# Fitting a nanobody to a VapC toxin

The target is a VapC family toxin from a type II toxin-antitoxin system of *Prosthecobacter* sp. The site, mostly near its C-terminus, mixes a proline- and valine-rich loop with helices bearing both hydrophobic and polar side chains. A binder must cover the greasy surface while finding partners for any charged or hydrogen-bonding groups it buries.

Target sequence: MRVFLDTNILLDVLEQRAPHDADSLNVLQCCGTRGHQVFMAWHSLANVFYIYGLKAGEATARKALQELLQVVTIATVGHEQALRAFTLGFTDLEDALQTVSAESCSAQCIITRNGPDFAASPVPVLTPVEFLLQYP

Starting nanobody: QVQLVESGGGLVQAGGSLRLSCVVSGSIFSNYIMGWYRQAPGKQRELVAAINSRGYTYYVDSVKGRFTISKDNAKKTVYLQMNSLKPEDTADYFCNLKALGRPYEEVWGQGTQVTVSS

Predicted structure:
């Protein structure tokens, strides 16, 4: 299946954000074992680099992102998807941008710990544990 | 349109038991996840237990062995049996449904209060 990861799921894994990091890592491992295609937003690359780079240093963050891109694919979006993001009724524009990215790669779900922030999503929204429950 | 109605909350002494019910109106039992979430004052809403359409279950560690989620498809009802209740279980409990069809739907109940006194 096609699975889209919220920026915070990526940060859970890279920063080892206890207690959530284990479940977020298990999603990536499950996807690898089951052969699911895993996607992230283009702008999440920049956000992860900035945030993780502050914690671990830029060289470490760059290497980690290069390794991440071996198993996670950037969803392709353009101007039309950006325009659509403004029509979805999200409070947070970044979450709308992630949602249109998930639509563009035909993701069957978005994985996030912050489900209420994605209340306007037309794509199914699952927490890591809900995903692991549904697709073991 | 799907609606969820919780019931079974109340005041109970520590060590006691309560059974929460979540009744579903509408047609939803093909591909779904239903869950119980709780929210204590000043805290974020957190998942407590979940059940999918195939009957597989998940529990957070703090309730394993004490709480049981179950369903009755004929009654369109999901239950949370809460045993050995502790004061830290005090919260508003909310039923959630994620209907994983097309279109996707997420529905919340209005909640039921559980208060566990020491």
């Amino acid at each position: 299946m096609r699975v889209f990861l919220d920026t915070n799921i990526l940060l859970d894994v890279l920063e080892q954000r206890a207690p959530h990091d284990a479940d977020s890592l298990n999603v990536l491992q499950c996807c690898g074992t089951r052969g699911h295609q895993v996607f992230m937003a283009w702008h999440s690359l920049a956000n992860v680099f900035y945030i993780y780079g502050l914690k671990a240093g830029e060289a470490t963050a760059r290497k980690a992102l290069q390794e991440l891109l071996q198993v996670v694919t950037i969803a392709t979006v353009g101007h039309e998807q950006a325009l659509r993001a403004f029509t979805l009724g999200f409070t947070d524009l970044e979450d709308a941008l992630q949602t249109v990215s998930a639509e563009s790669c035909s993701a069957q779900c978005i994985i996030t710990r912050n489900g209420p922030d994605f209340a306007a999503s037309p794509v199914p929204v699952l927490t890591p544990v809900e995903f692991l429950l549904q697709y073991p | 349109q799907v609606q969820l109605v919780e019931s079974g909350g109340g005041l109970v002494q520590a060590g006691g038991s309560l059974r929460l019910s979540c009744v579903v109106s509408g047609s939803i039992f093909s591909n779904y996840i239903m869950g119980w979430y709780r929210q204590a004052p000043g805290k974020q809403r957190e998942l407590v237990a979940a059940i999918n359409s195939r009957g597989y279950t998940y529990y957070v560690d703090s309730v394993k062995g004490r709480f049981t989620i179950s369903k009755d498809n004929a009654k369109k009802t999901v239950y949370l049996q809460m045993n050995s209740l502790k004061p830290e279980d005090t919260a508003d409990y909310f039923c959630n449904l994620k209907a994983l069809g097309r279109p996707y739907e997420e529905v919340w109940g209005q909640g039921t209060q559980v208060t566990v006194s020491s």

All structures and binding effects here come from computation, with no experimental measurement. Numbering is sequential along each chain and follows no antibody scheme. Every mutation is in the nanobody, and each mutant is compared with its parent, the best design so far.

## 1. Lysine 98 to arginine

Changing lysine 98 to arginine in CDR3 greatly increases predicted affinity. Both residues form a salt bridge with target Glu130 and a hydrogen bond to the backbone of target Val125, but arginine's broad guanidinium group may span these partners more comfortably.

The pose also shifts. Nanobody Ile33, Leu47 and Tyr56 gain contacts with target Leu133, Val129 and Pro136, respectively, while some others disappear, including the hydrogen bond from nanobody Tyr37 to target Glu130. The benefit may therefore be spread across the interface. This mutant becomes the parent.

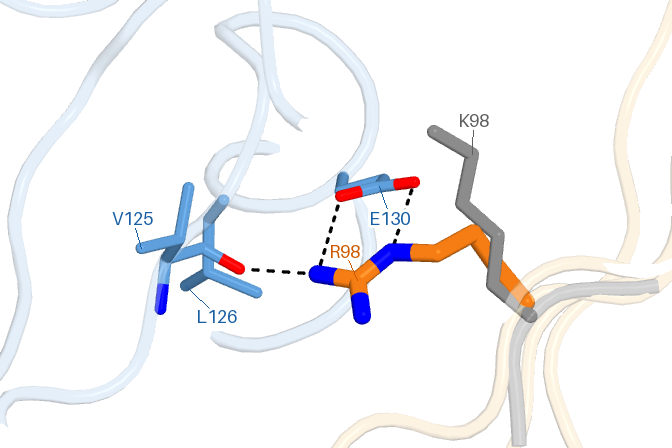
Lysine 98 (gray, old binder overlaid on the new pose) to arginine (orange), with target Val125, Leu126 and Glu130 (blue). Here and below, any dashes link polar atoms that lie close in one sampled model; the text counts only contacts that most of the models share.

## 2. Isoleucine 33 to asparagine, leucine 100 to isoleucine

Together, isoleucine 33 to asparagine in CDR1 and leucine 100 to isoleucine in CDR3 are predicted to destabilize the complex severely. In the parent, Ile33 rests against target Glu130, Leu133 and Gln134, and Leu100 against target Gln134. The mutant cannot be placed reliably. Losing hydrophobic cover at 33 is a plausible cause, but the altered branching at 100 could contribute.

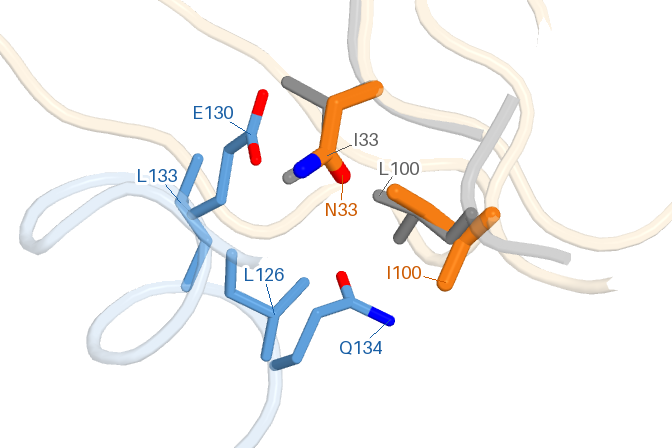
Isoleucine 33 to asparagine and leucine 100 to isoleucine, overlaid on the parent's pose near target Leu126, Glu130, Leu133 and Gln134.

## 3. Arginine 54 to serine, arginine 102 to isoleucine, tyrosine 104 to methionine

With arginine 54 to serine, arginine 102 to isoleucine and tyrosine 104 to methionine, predicted affinity decreases sharply. Arg54 in CDR2 had hydrogen-bonded to the backbone of target Gln134. In CDR3, Arg102 had bonded to the backbone of target Pro122 and lain against Pro122 and Pro124, while Tyr104 covered target Gly115, Pro116 and Ala119. No dependable pose emerges, and these three changes cannot be separated.

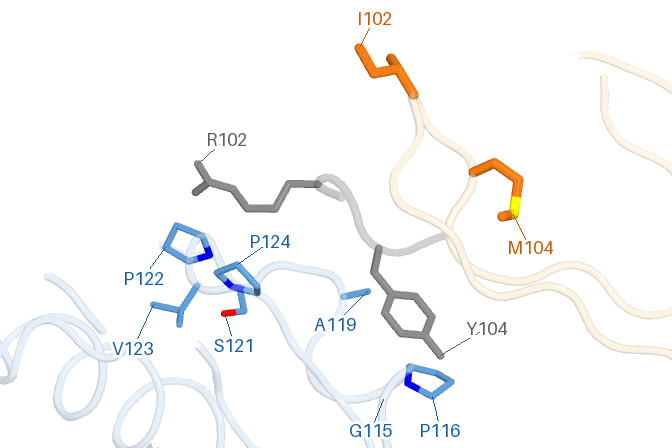
Arginine 102 to isoleucine and tyrosine 104 to methionine, overlaid on the parent's pose near target Gly115, Pro116, Ala119, Pro122 and Pro124.

## 4. Arginine 54 to aspartate

Arginine 54 to aspartate leaves predicted affinity essentially unchanged. The hydrogen bond to the backbone of target Gln134 goes, and the short aspartate finds no lasting partner. Nanobody Tyr56 also leaves target Pro136. These contacts appear dispensable, as does the positive charge at 54. The parent is retained.

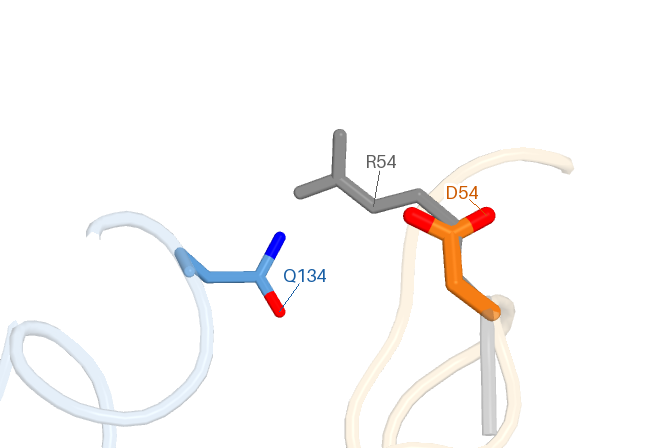
Arginine 54 to aspartate, beside target Gln134.

## 5. Arginine 54 to tyrosine, tyrosine 104 to arginine

Pairing arginine 54 to tyrosine with tyrosine 104 to arginine is predicted to destabilize the complex greatly. The binding arrangement becomes uncertain. A flexible cation may be a poor replacement for the ring over target Gly115, Pro116 and Ala119, though the new ring at 54, formerly bonded to target Gln134, could also be responsible.

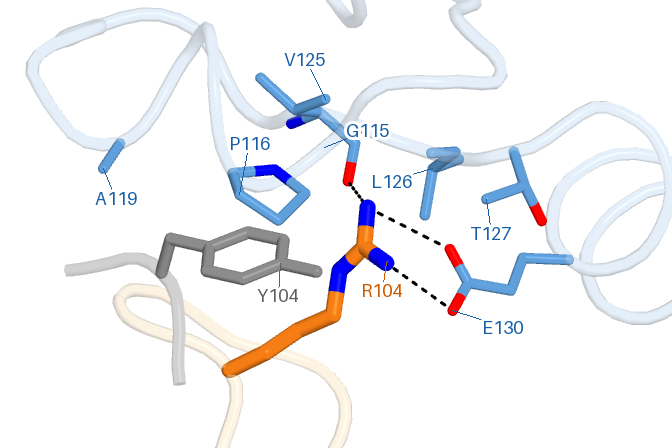
Tyrosine 104 to arginine, with target residues including Gly115, Pro116, Ala119 and Glu130.

## 6. Tyrosine 58 to lysine, arginine 98 to leucine, glutamate 106 to tyrosine

Combining tyrosine 58 to lysine, arginine 98 to leucine and glutamate 106 to tyrosine causes a large decrease in predicted affinity. Tyr58 in CDR2 had hydrogen-bonded to target Asp23 and covered target Val129 and Leu133, whereas Glu106 only grazed target Pro116. Leucine cannot reproduce Arg98's salt bridge or hydrogen bond. Removing two well-connected side chains probably explains why no clear pose remains, though neither is tested alone.

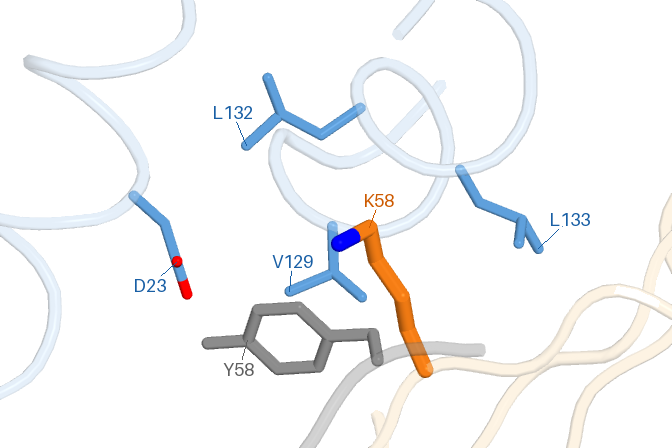
Tyrosine 58 to lysine, with target Asp23, Val129, Leu132 and Leu133.

## 7. Asparagine 31 to alanine

For asparagine 31 to alanine in CDR1, predicted affinity decreases steeply. Asparagine hydrogen-bonds to target Gln134, while alanine has no polar side-chain group and only brushes it. This suggests that an amide partner for the glutamine is valuable in this parent.

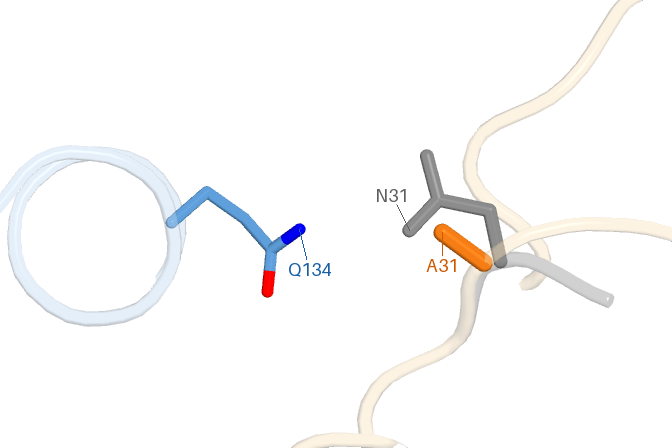
Asparagine 31 to alanine, beside target Gln134.

## 8. Tyrosine 104 to valine

Tyrosine 104 to valine is predicted to destabilize the complex strongly. Target Gly115, Pro116 and Ala119 offer a compact surface suited to a flat ring. Valine is hydrophobic but probably too short to cover it, and the mutant has no reliable pose.

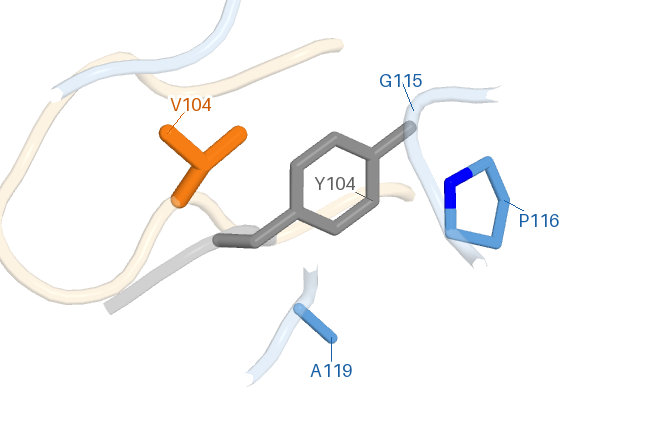
Tyrosine 104 to valine, overlaid on the parent's pose near target Gly115, Pro116 and Ala119.

## 9. Arginine 54 to tyrosine

On its own, arginine 54 to tyrosine greatly decreases predicted affinity. Losing the bond to target Gln134 is an unlikely explanation, since aspartate loses it harmlessly. The rigid ring may be hard to accommodate, but without a trustworthy pose the contacts cannot settle this. This mutation alone could account for mutant 5.

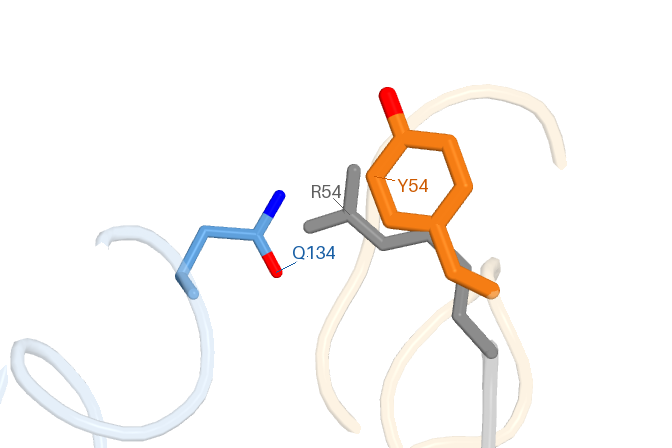
Arginine 54 to tyrosine, beside target Gln134.

## 10. Isoleucine 33 to arginine, tyrosine 104 to phenylalanine

Isoleucine 33 to arginine plus tyrosine 104 to phenylalanine is predicted to destabilize the complex substantially. Its geometry is left unresolved. Arginine might crowd the spot that isoleucine fills against target Glu130, Leu133 and Gln134. Phenylalanine keeps the ring at 104 but lacks the hydroxyl, whose importance this pairing cannot reveal.

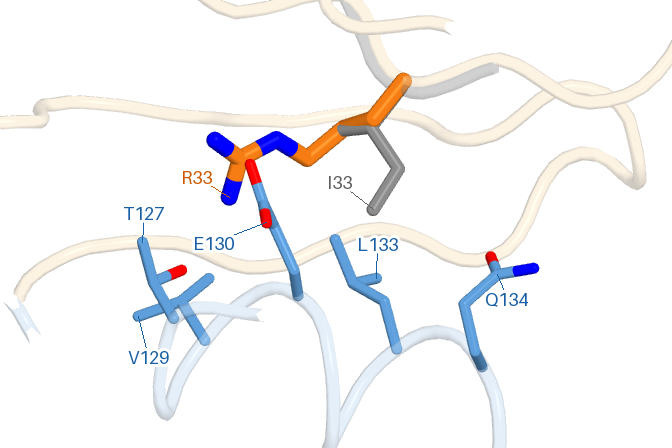
Isoleucine 33 to arginine, overlaid on the parent's pose near target Val129, Glu130, Leu133 and Gln134.

## 11. Alanine 50 to leucine, asparagine 52 to threonine

When CDR2 takes both alanine 50 to leucine and asparagine 52 to threonine, predicted affinity decreases markedly. Ala50 lightly meets target Leu133, while Asn52 hydrogen-bonds to that residue's backbone and to target Gln134. Leucine may be too bulky or threonine too short, and the uncertain pose cannot distinguish these explanations.

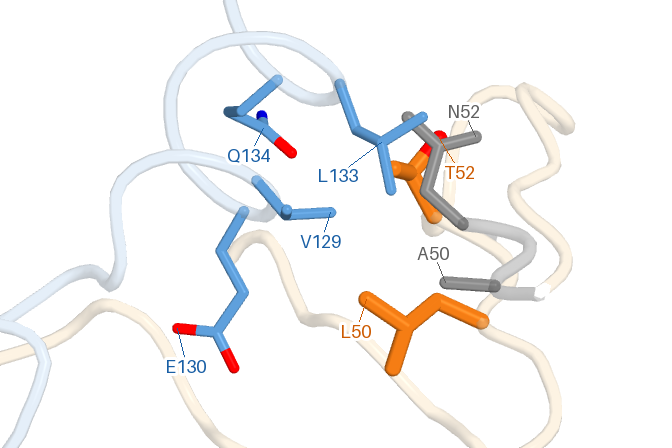
Alanine 50 to leucine and asparagine 52 to threonine, with target Val129, Glu130, Leu133 and Gln134.

## 12. Arginine 54 to aspartate, tyrosine 56 to lysine, alanine 99 to isoleucine

The combination of arginine 54 to aspartate, tyrosine 56 to lysine and alanine 99 to isoleucine is predicted to stabilize the complex. In CDR2, Tyr56 lay against target Pro136, whereas Lys56 lies against target Leu133, presumably using its hydrocarbon stem. Neither Asp54 nor Ile99 in CDR3 makes a persistent target contact.

Asp54 was neutral alone, which points to the other mutations or their combination. Nanobody Asn31 even loses its hydrogen bond to target Gln134, so that bond cannot be the whole explanation for mutant 7. The contacts do not clearly explain the gain, but all three mutations pass into the new parent.

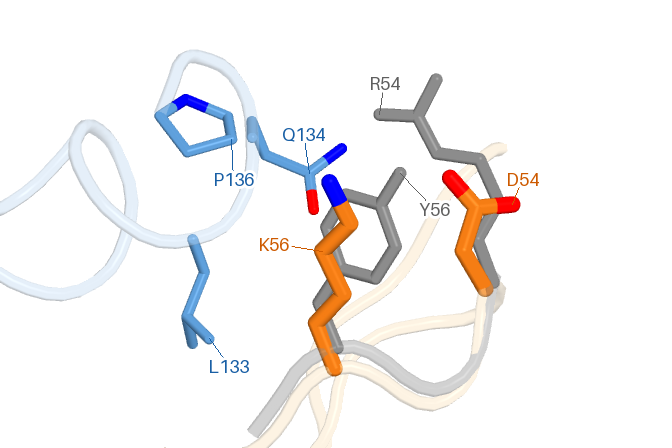
Tyrosine 56 to lysine and arginine 54 to aspartate, with target Leu133, Gln134 and Pro136.

## 13. Leucine 100 to proline, arginine 102 to valine

With leucine 100 to proline and arginine 102 to valine, predicted affinity increases. Val102 gives up arginine's backbone hydrogen bond but contacts target Val123 as well as Pro122 and Pro124, a nonpolar match for a nonpolar loop. Pro100 only skims target Leu126 and Gln134, though it may stiffen CDR3.

Elsewhere, nanobody Asn31 regains its bond to target Gln134, and nanobody Ile33 loses contact with target Leu133. Either mutation could supply the benefit, and both are carried forward.

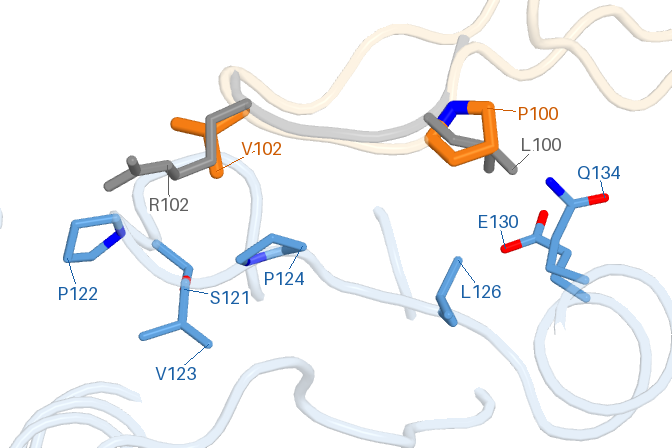
Leucine 100 to proline and arginine 102 to valine, with target Pro122, Val123, Pro124, Leu126 and Gln134.

## 14. Asparagine 52 to tyrosine, tyrosine 104 to serine

Asparagine 52 to tyrosine with tyrosine 104 to serine is predicted to destabilize the complex heavily. No convincing pose is found. A large ring replaces the amide bonded to target Leu133 and Gln134, and a small side chain replaces the ring over target Gly115, Pro116 and Ala119. Either change could be enough.

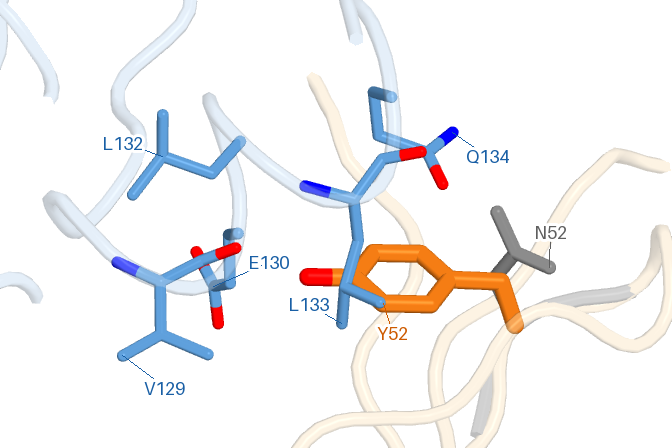
Asparagine 52 to tyrosine, overlaid on the parent's pose near target Glu130, Leu133 and Gln134.

## 15. Arginine 98 to tyrosine, tyrosine 104 to leucine

After arginine 98 to tyrosine and tyrosine 104 to leucine, predicted affinity decreases by a wide margin. The nanobody adopts a different pose. Tyr98 meets target Thr127 in place of Glu130 and Val125, and Leu104 has no consistent partner. Losing both the salt bridge and the ring's packing plausibly undoes the parent's orientation.

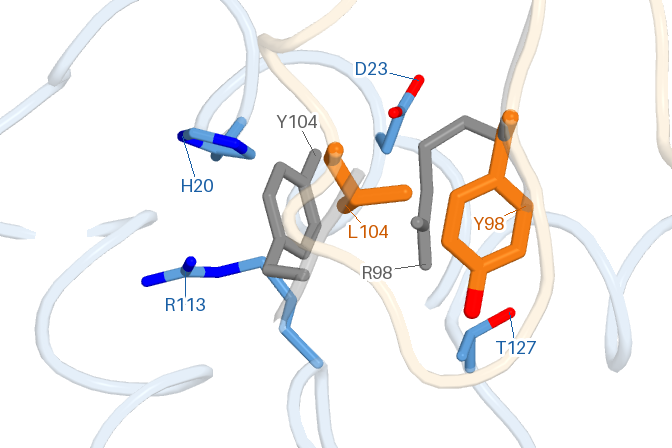
Arginine 98 to tyrosine and tyrosine 104 to leucine, with the old binder overlaid on the new pose near target His20, Asp23, Arg113 and Thr127.

## 16. Tyrosine 104 to isoleucine

Tyrosine 104 to isoleucine brings a large decrease in predicted affinity. As with valine, the nanobody cannot be positioned with confidence. Hydrophobicity alone appears insufficient against target Gly115, Pro116 and Ala119, where tyrosine's reach and flat shape probably matter.

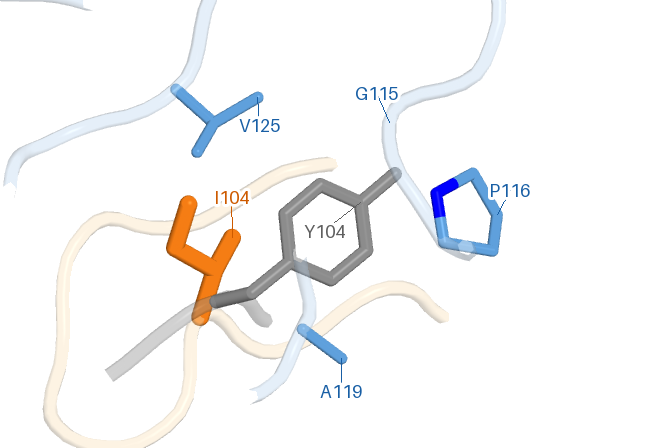
Tyrosine 104 to isoleucine, overlaid on the parent's pose near target Gly115, Pro116, Ala119 and Val125.

## What this target wants

The best design is mutant 13, carrying Asp54, Lys56, Arg98, Ile99, Pro100 and Val102. Its interface is modelled with confidence, and its predicted affinity is far above that of the starting nanobody.

Final nanobody: QVQLVESGGGLVQAGGSLRLSCVVSGSIFSNYIMGWYRQAPGKQRELVAAINSDGKTYYVDSVKGRFTISKDNAKKTVYLQMNSLKPEDTADYFCNLRIPGVPYEEVWGQGTQVTVSS

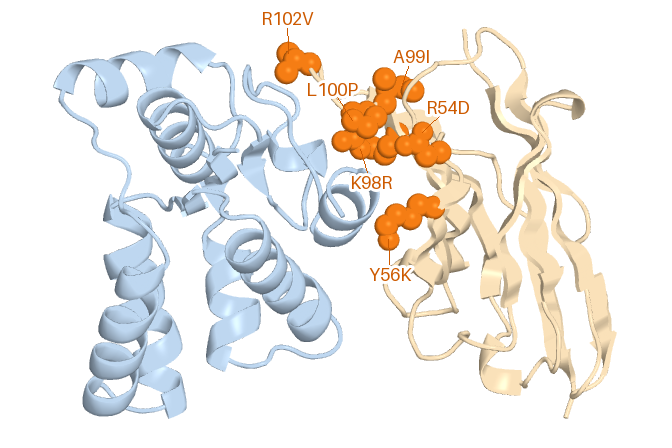
The final complex, with the target pale blue, the nanobody pale orange and side chains that differ from the start shown as orange spheres.

The predictions favor arginine at nanobody position 98, linking target Glu130 to the Val125 backbone, and tyrosine at 104, covering target Gly115, Pro116 and Ala119. Asparagine at 31 is preferred over alanine beside target Gln134. Single mutations support each of these choices.

With less direct evidence, they favor a small amide at 52 for target Leu133 and Gln134, a compact hydrophobic residue at 33, and tyrosine at 58 for target Asp23, Val129 and Leu133. Val102 suits the target's proline-rich loop. Framework Leu47 against target Val129 and Lys56, now against target Pro136, complete the interface.

The predictions argue against valine or isoleucine at 104, alanine at 31 and tyrosine at 54, although aspartate is tolerated there. Every mutant that removes the positive charge at 98 or replaces Ile33 or Asn52 also has much lower predicted affinity, though always with other mutations present.